# Side-chain recognition between a nanobody and RelE

The target is the bacterial addiction module toxin RelE.

Target sequence: MFTVEYSKPARKALKAMPRNSAKLIFEKIEALAVDPFAANNNVRKLTQHPGYRLRVGDWRVVYLVQEEALLIAVVRIASRGDVYQ

Starting nanobody, numbered sequentially along the chain: EVQLVESGGGLVQPGGSLRLSCAASGFTFSEYFMYWVRQAPGKGLEWVATILRKPSNKYYVDSVKGRFTISRDNAKKSLYLQMNSLRAEDTAVYYCARERDDDSDADDDTLGSLYRGQGTLVTVSS

Co-folded model of the target and the binder:
């Protein structure tokens, strides 16, 4: 089971979003931490970043995985609200 | 204002070593993940290494693993890259970088969106 660490931008985003959105994001990240390499249609390897993107509703979570340390580092959480205008 | 100033680049022969430094100011350095990225002549940005808030938590691109060591000194607000066993393909401008604070879409081109310094040139040539 992987340990999760959040960057400052990610923590700021979680504090600013609706509580229900933050709760859902935490639940999905906890599930990811059980096995970050399990098949998951909401996960995509990023093309110009060393990490992955997890989709949670309208939110996108960018994270890194360090297998040797069993660590997931959440680097950014962003909304796609602008995309749907 | 956020500033990142890289230094330590230069000309070195294959197999040689260099130590890059980055002086950070304008933000709480210890609270951010930090990156080294590089850009070879005529190429796009390439991620090299990441170090988390705890200095023992480090990530490397496969091509530099075992040769490069990222480190940080939170008290001095400094980031380092020790580069050993340098190869011609390591020739690039090396940038110290930090994640941006905003909540913009993270789908693509996330290396280009990092706050990065002016860079320091490393040339590996015989």
């Amino acid at each position: 089971m992987f340990t999760v660490e959040y960057s400052k931008p990610a923590r700021k985003a979680l504090k600013a979003m609706p509580r229900n959105s933050a709760k859902l994001i935490f639940e999905k990240i906890e599930a990811l931490a059980v096995d970050p390499f399990a098949a998951n249609n909401n996960v995509r390897k990023l093309t110009q970043h060393p990490g992955y993107r997890l989709r949670v509703g309208d939110w996108r979570v960018v994270y890194l995985v360090q297998e040797e340390a069993l660590l997931i580092a959440v680097v950014r959480i962003a909304s796609r609200g602008d995309v749907y205008q | 204002e956020v500033q990142l100033v890289e230094s330590g680049g230069g000309l070195v022969q294959p197999g040689g070593s260099l130590r890059l430094s980055c002086a950070a100011s304008g933000f709480t350095f210890s609270e951010y993940f930090m990156y080294w990225v590089r850009q070879a002549p005529g190429k796009g940005l390439e991620w090299v290494a990441t170090i988390l808030r705890k200095p023992s938590n480090k990530y490397y691109v496969d091509s530099v693993k075992g040769r490069f060591t990222i480190s940080r000194d939170n008290a001095k607000k400094s980031l380092y890259l020790q580069m050993n066993s340098l190869r011609a393909e390591d020739t690039a401008v090396y940038y110290c970088a930090r994640e941006r604070d905003d909540d913009s879409d993270a789908d693509d081109d996330t290396l280009g969106s990092l706050y990065r310094g002016q860079g320091t040139l490393v040339t590996v040539s015989s």

All structures and binding effects described here are computed, not measured.

## 1. F33L+S113Y

The F33L+S113Y mutant is predicted to engage RelE about as strongly as the starting nanobody, which remains the working design. Binder Phe33 lies against target Glu5, Ser7, Ala73 and Val75, of which leucine keeps only Ser7. Gains elsewhere may compensate: binder Tyr113 hydrogen-bonds to target His49, and binder Asp108 adds salt bridges to target Arg60 and Arg76.

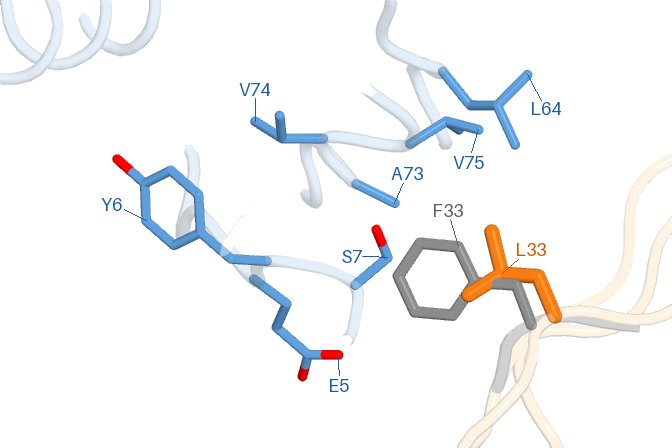
F33L near target Glu5, Ser7, Ala73 and Val75, with the old side chain gray, the new one orange and target residues blue. Throughout, dashed lines are the polar contacts of just the one model drawn; a bond that most other predictions lack is treated as absent in the text.

## 2. Y32E+R53P+A106D

Y32E+R53P+A106D is modelled as about as good a binder as the working design and is not kept. Binder position 32 gives up its packing against target Lys8 and Pro9, and proline removes the salt bridge to target Glu5. Binder Asp106 only grazes RelE, so the lost contacts appear dispensable here.

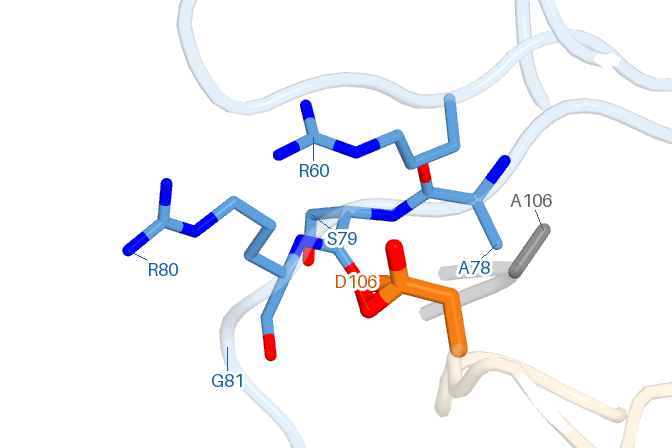
A106D near target Ala78, Ser79 and Arg80, with the old binder laid onto the new pose.

## 3. Y32D+T110S

The Y32D+T110S mutant shows essentially unchanged predicted binding and is set aside. Binder residues 31 and 32 no longer rest against target Lys8, while position 110 loses only glancing contacts. Again the binder's Tyr32 ring seems to contribute little.

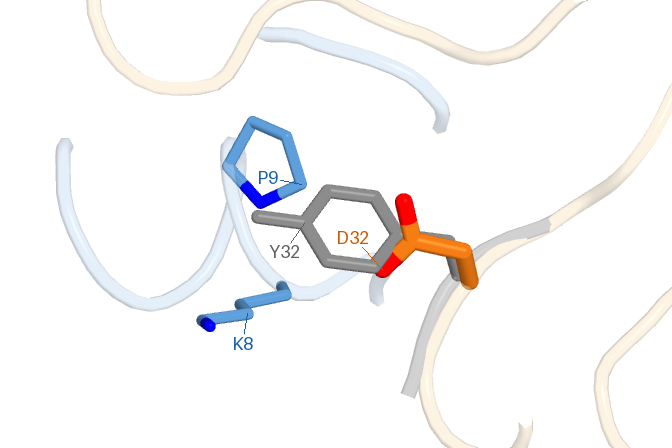
Y32D beside target Lys8 and Pro9.

## 4. Y32E+K58H+L111Q

With Y32E+K58H+L111Q, the computed grip neither tightens nor loosens appreciably, and the working design stands. Binder residue 58 keeps its backbone hydrogen bond to target Gln66. The pose shifts, bringing a possibly even trade: binder Glu99 gains a hydrogen bond to target His49, while binder Tyr59 leaves target Leu64.

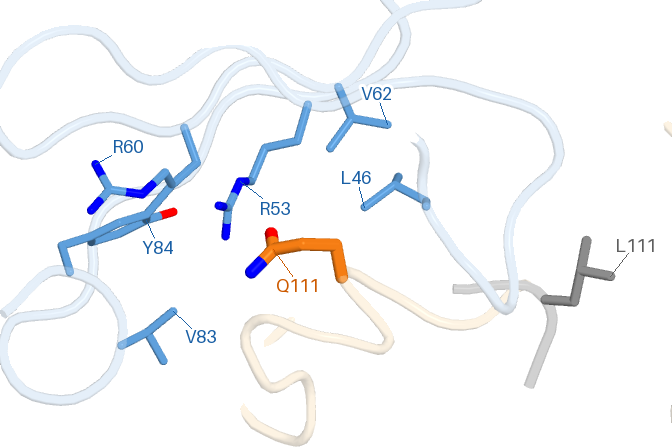
L111Q with target Leu46, Val62 and Tyr84, the old binder laid onto the new pose.

## 5. R53Y+D107R

R53Y+D107R is expected to engage RelE about as strongly as the working design and is not adopted. Binder Arg53 pairs with target Glu5 but sits near the like charge of target Arg11. Tyrosine exchanges both attraction and repulsion for hydrogen bonds to the target backbone at Tyr6 and Lys8. Binder position 107 remains peripheral.

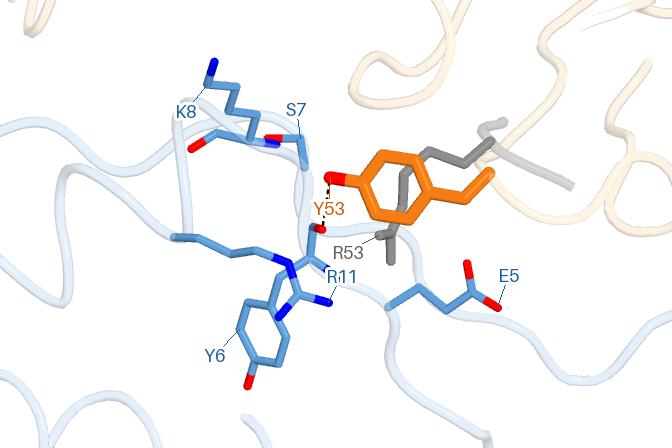
R53Y beside target Glu5, Tyr6, Lys8 and Arg11.

## 6. D105G+A106Y+D108I

D105G+A106Y+D108I is predicted to be a better binder and becomes the working design. In the binder's third antigen-binding loop, CDR3, Asp108 formed a salt bridge with target Arg44. Isoleucine instead nestles among target Arg60, Val62, Arg76 and Ala78, where small nonpolar residues and arginine stems can accommodate a hydrocarbon. Binder Asp109 also gains contact with target Leu46 and a salt bridge to target Arg53.

Binder Gly105 and Tyr106 make no lasting contact, though they may influence loop shape, so the gain belongs to the three edits together.

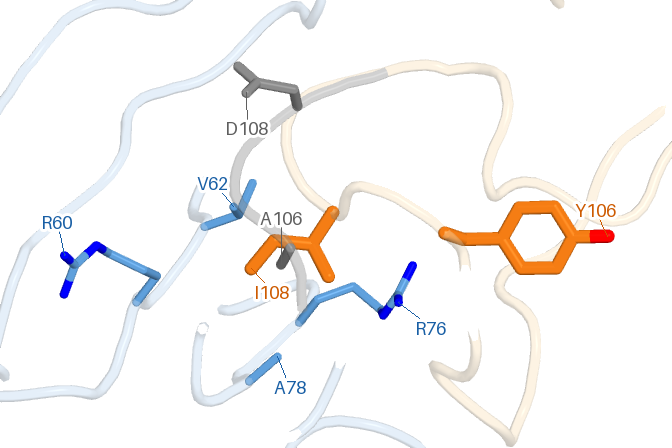
D108I and A106Y with target Arg60, Val62, Arg76 and Ala78, the old binder laid onto the new pose.

## 7. L52Y+D101R

The L52Y+D101R mutant shows far poorer predicted binding and is discarded. No reliable placement on RelE emerges, so explanations are tentative. Binder Leu52 fits against target Glu5, Leu71 and Ala73, where tyrosine may be too bulky. Binder Arg101 could also bring positive charge near target Lys12.

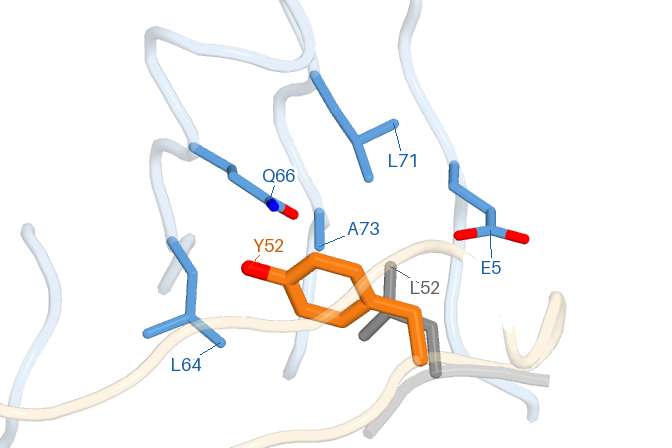
L52Y with target Glu5, Leu71 and Ala73.

## 8. Y32N+F33L

With Y32N+F33L, the modelled grip loosens, and the edits are dropped. Binder Asn32 loses target Lys8, and binder Leu33 retains only target Val75 of the ring's four partners. Binder Leu52 also parts from target Glu5. F33L was tolerated alongside S113Y, but here no new contacts appear to offset the losses.

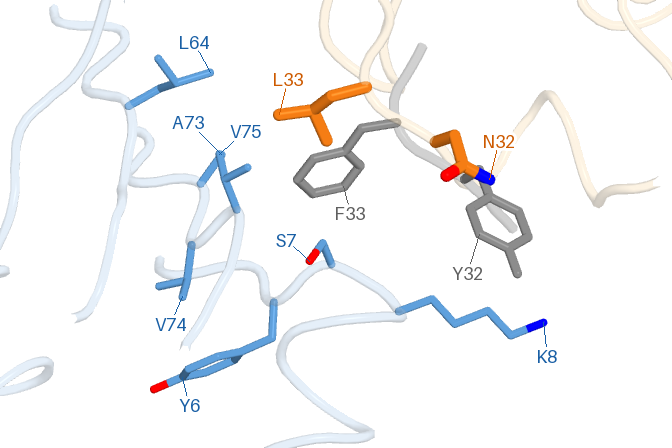
F33L and Y32N near target Ser7, Lys8, Ala73 and Val75.

## 9. D103E+I108L

D103E+I108L is computed to engage RelE about as strongly as the working design, which stays in place. Binder Glu103 loses contact with target Ala78. Binder Leu108 misses target Arg60 but still covers Val62, Arg76 and Ala78, suggesting that this patch accepts either aliphatic shape.

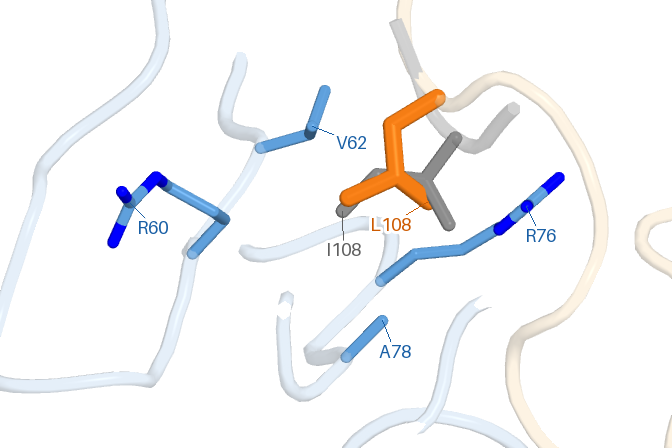
I108L among target Arg60, Val62, Arg76 and Ala78.

## 10. S30E+D109E

S30E+D109E is a better binder by prediction, and both edits are carried forward. One methylene longer than aspartate, binder Glu109 still lies against target Leu46 and Arg53 but moves its salt bridge to target Arg60. Binder Ile108 releases that arginine, while binder Thr110 settles against target Gln48 and binder Leu111 forms a backbone-to-backbone hydrogen bond with the same glutamine.

The extra reach plausibly helps seat the loop. Binder Glu30 has no stable partner, but a longer-range electrostatic contribution cannot be excluded.

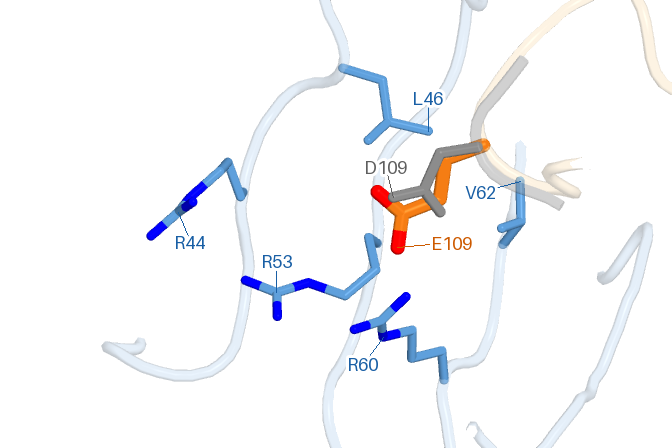
D109E among target Arg44, Leu46, Arg53 and Arg60.

## 11. F33W+E99L+E109D

The F33W+E99L+E109D mutant shows much poorer computed binding and is rejected. Binder Trp33 adds target Val74, but binder Leu52 loses target Glu5 and Leu71, as though the larger ring displaces its neighbour. Binder Leu99 keeps its contacts without the charge, and binder Asp109 returns the salt bridge to target Arg53. Any of the three could contribute.

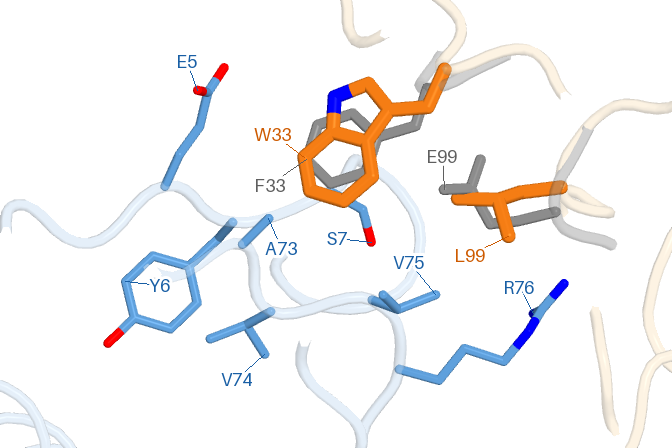
F33W and E99L near target Glu5, Ala73, Val75 and Arg76.

## 12. S56T+R100S

With S56T+R100S, the predicted grip loosens, and neither edit is kept. Binder position 56 has no steady partner before or after, and binder Ser100 preserves the backbone hydrogen bond to target Arg76. The contacts do not explain this loss.

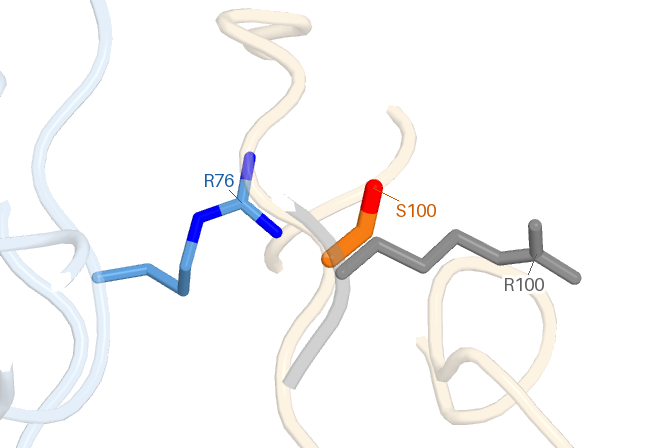
R100S beside target Arg76.

## 13. E109D+S113L

E109D+S113L is predicted to engage RelE far less strongly than the working design and is dropped. Binder Leu113 gains contact with target Arg76, while binder Asp109 switches its salt bridge from target Arg60 to target Arg53. Binder Thr110 and Leu111 lose their hold on target Gln48 and His49. This largely reverses the contact gains of mutant 10 and supports a role for glutamate's length, although the leucine may share responsibility.

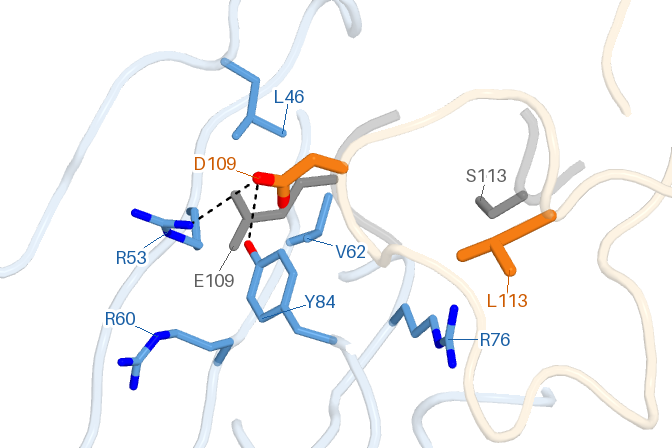
E109D and S113L with target Leu46, Arg53, Arg60 and Arg76.

## 14. R100Q+I108L+E109H

R100Q+I108L+E109H is modelled as a far worse binder and is not retained. Binder His109 reaches target Val83 and Gln85 but forfeits the salt bridge, and the loop's contacts with target Gln48 disappear. Binder Gln100 loses the backbone bond to target Arg76. Since I108L was tolerated earlier, the other two edits are likelier causes.

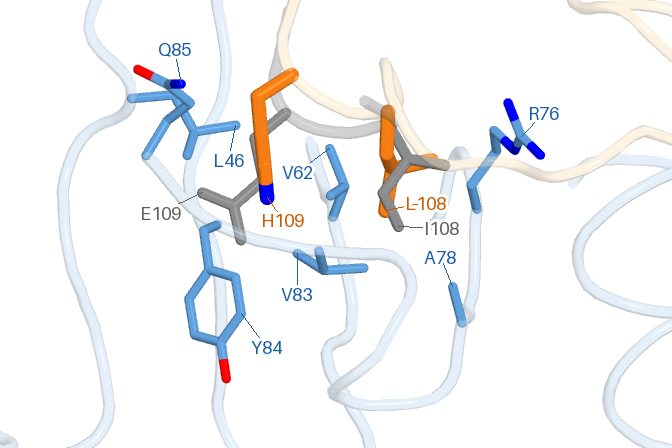
E109H and I108L near target Leu46, Val62, Val83 and Gln85.

## 15. F33W+K54Y+K58R

The F33W+K54Y+K58R mutant shows far poorer predicted binding and is set aside. Tryptophan again adds target Val74 while binder Leu52 loses target Glu5 and Leu71, strengthening the case for crowding. Binder Arg58 also lacks the backbone bond to target Gln66, and binder Tyr54 finds no partner.

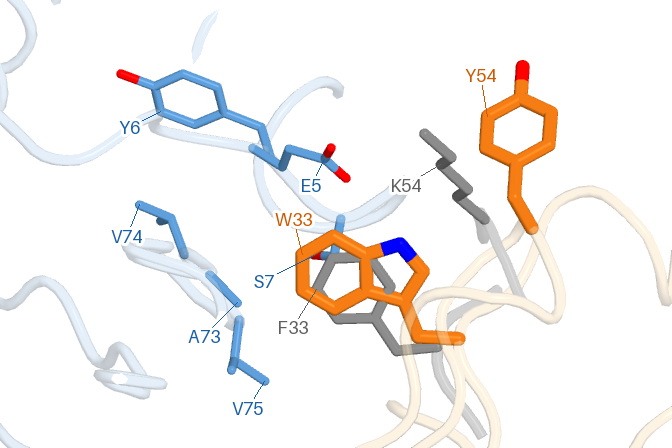
F33W and K54Y with target Glu5, Ala73, Val74 and Val75.

## 16. R100I+T110S

With R100I+T110S, the computed grip loosens, leaving the working design in place. Binder Ile100 loses the backbone bond to target Arg76, and binder Ser110, lacking threonine's methyl group, no longer rests on target Gln48. A new contact between binder Glu31 and target Lys8 apparently cannot compensate.

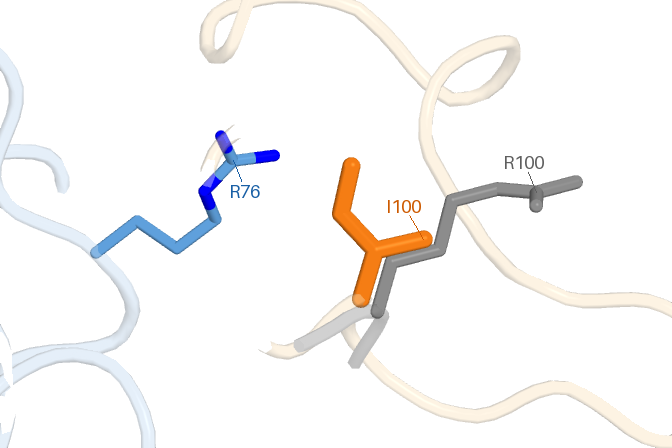
R100I beside target Arg76.

## 17. R100G+L111V+S113F

R100G+L111V+S113F is expected to engage RelE less strongly and is not adopted. Two backbone hydrogen bonds vanish, from binder residue 100 to target Arg76 and from binder residue 111 to target Gln48. Binder Phe113 adds no lasting contact. Flexible glycine and branched valine may both disturb the loop's shape.

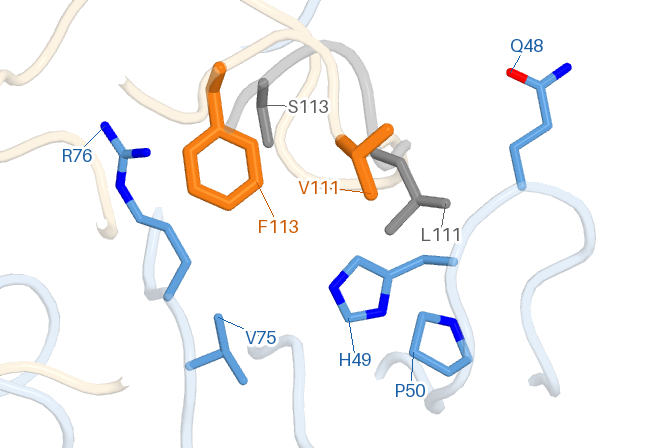
L111V and S113F near target Gln48, His49 and Arg76.

## 18. F33L+Y35N+S113D

F33L+Y35N+S113D is predicted to be a much worse binder and is discarded. Binder Leu33 keeps only target Ser7 and Val75, and binder Asn35 loses a light touch on that valine. Contacts with target Leu71 and Gln48 also fall away. These losses seem to outweigh the gains, which include a salt bridge from binder Asp113 to target Arg76.

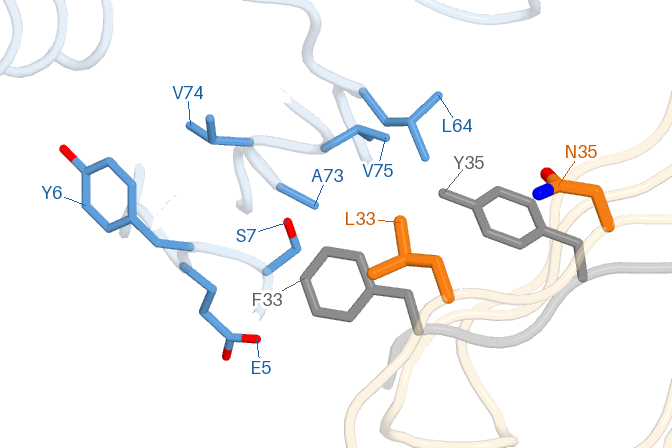
F33L and Y35N near target Glu5, Ser7, Ala73 and Val75.

## 19. E99D+S113T

The E99D+S113T mutant shows better predicted binding and becomes the working design. The shorter binder Asp99 keeps target Pro9 but withdraws from target Val75 and Arg76. Binder Thr113, where serine had no steady contact, now lies against that arginine, as does binder Asp103, while binder Ile108 regains target Arg60. The loop may fit better around these arginines, but neither edit is tested alone.

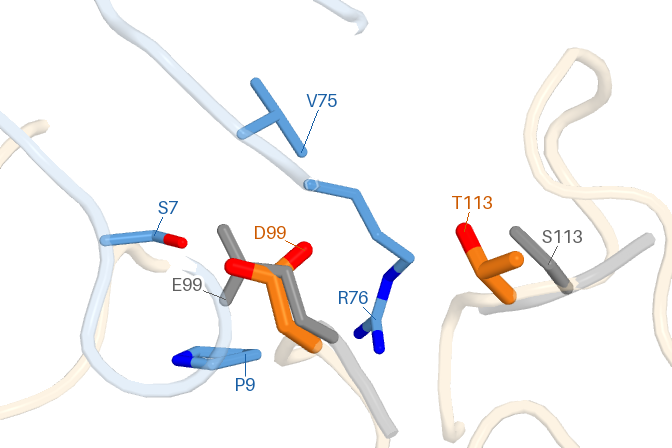
E99D and S113T with target Pro9, Val75 and Arg76.

## What RelE wants from a binder

Mutant 19 is the best design overall, carrying S30E+E99D+D105G+A106Y+D108I+D109E+S113T. It is predicted to bind far better than the starting nanobody, with a confidently modelled interface.

Final sequence: EVQLVESGGGLVQPGGSLRLSCAASGFTFEEYFMYWVRQAPGKGLEWVATILRKPSNKYYVDSVKGRFTISRDNAKKSLYLQMNSLRAEDTAVYYCARDRDDDSGYDIETLGTLYRGQGTLVTVSS

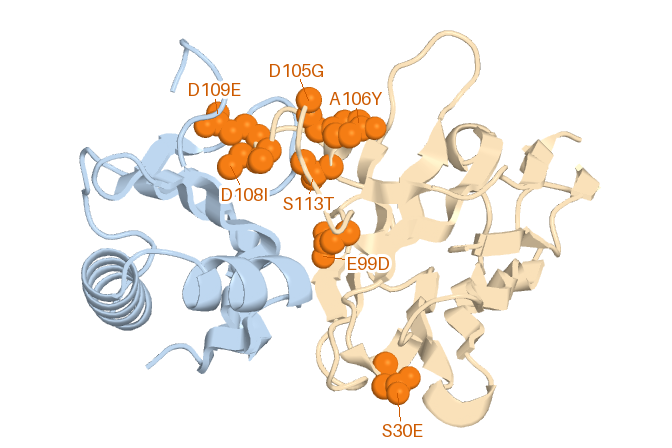
The final complex, with RelE pale blue, the binder pale orange and side chains that differ from the start as orange spheres.

On the target strands bearing Glu5 and Ala73, the predictions favor keeping binder Phe33 and Leu52. Binder Trp47, Thr50, Asn57 and Tyr59 also line the interface, though their alternatives are untested.

In the binder's CDR3, they favor an aliphatic residue at 108 against target Val62 and Ala78, and glutamate at 109 among the target's arginines, where it finally pairs with Arg44. They also favor binder Thr110 and Leu111 beside target Gln48, and binder Asp99 together with Thr113. Every mutant replacing binder Arg100 fares worse, even when its backbone bond survives.

The binder changes to avoid are tryptophan at 33, probably leucine there too, tyrosine at 52, and a shorter or uncharged residue at 109. Each preference is inferred from combined edits. In these predictions, an added contact seldom pays when neighbouring packing or backbone hydrogen bonds are lost.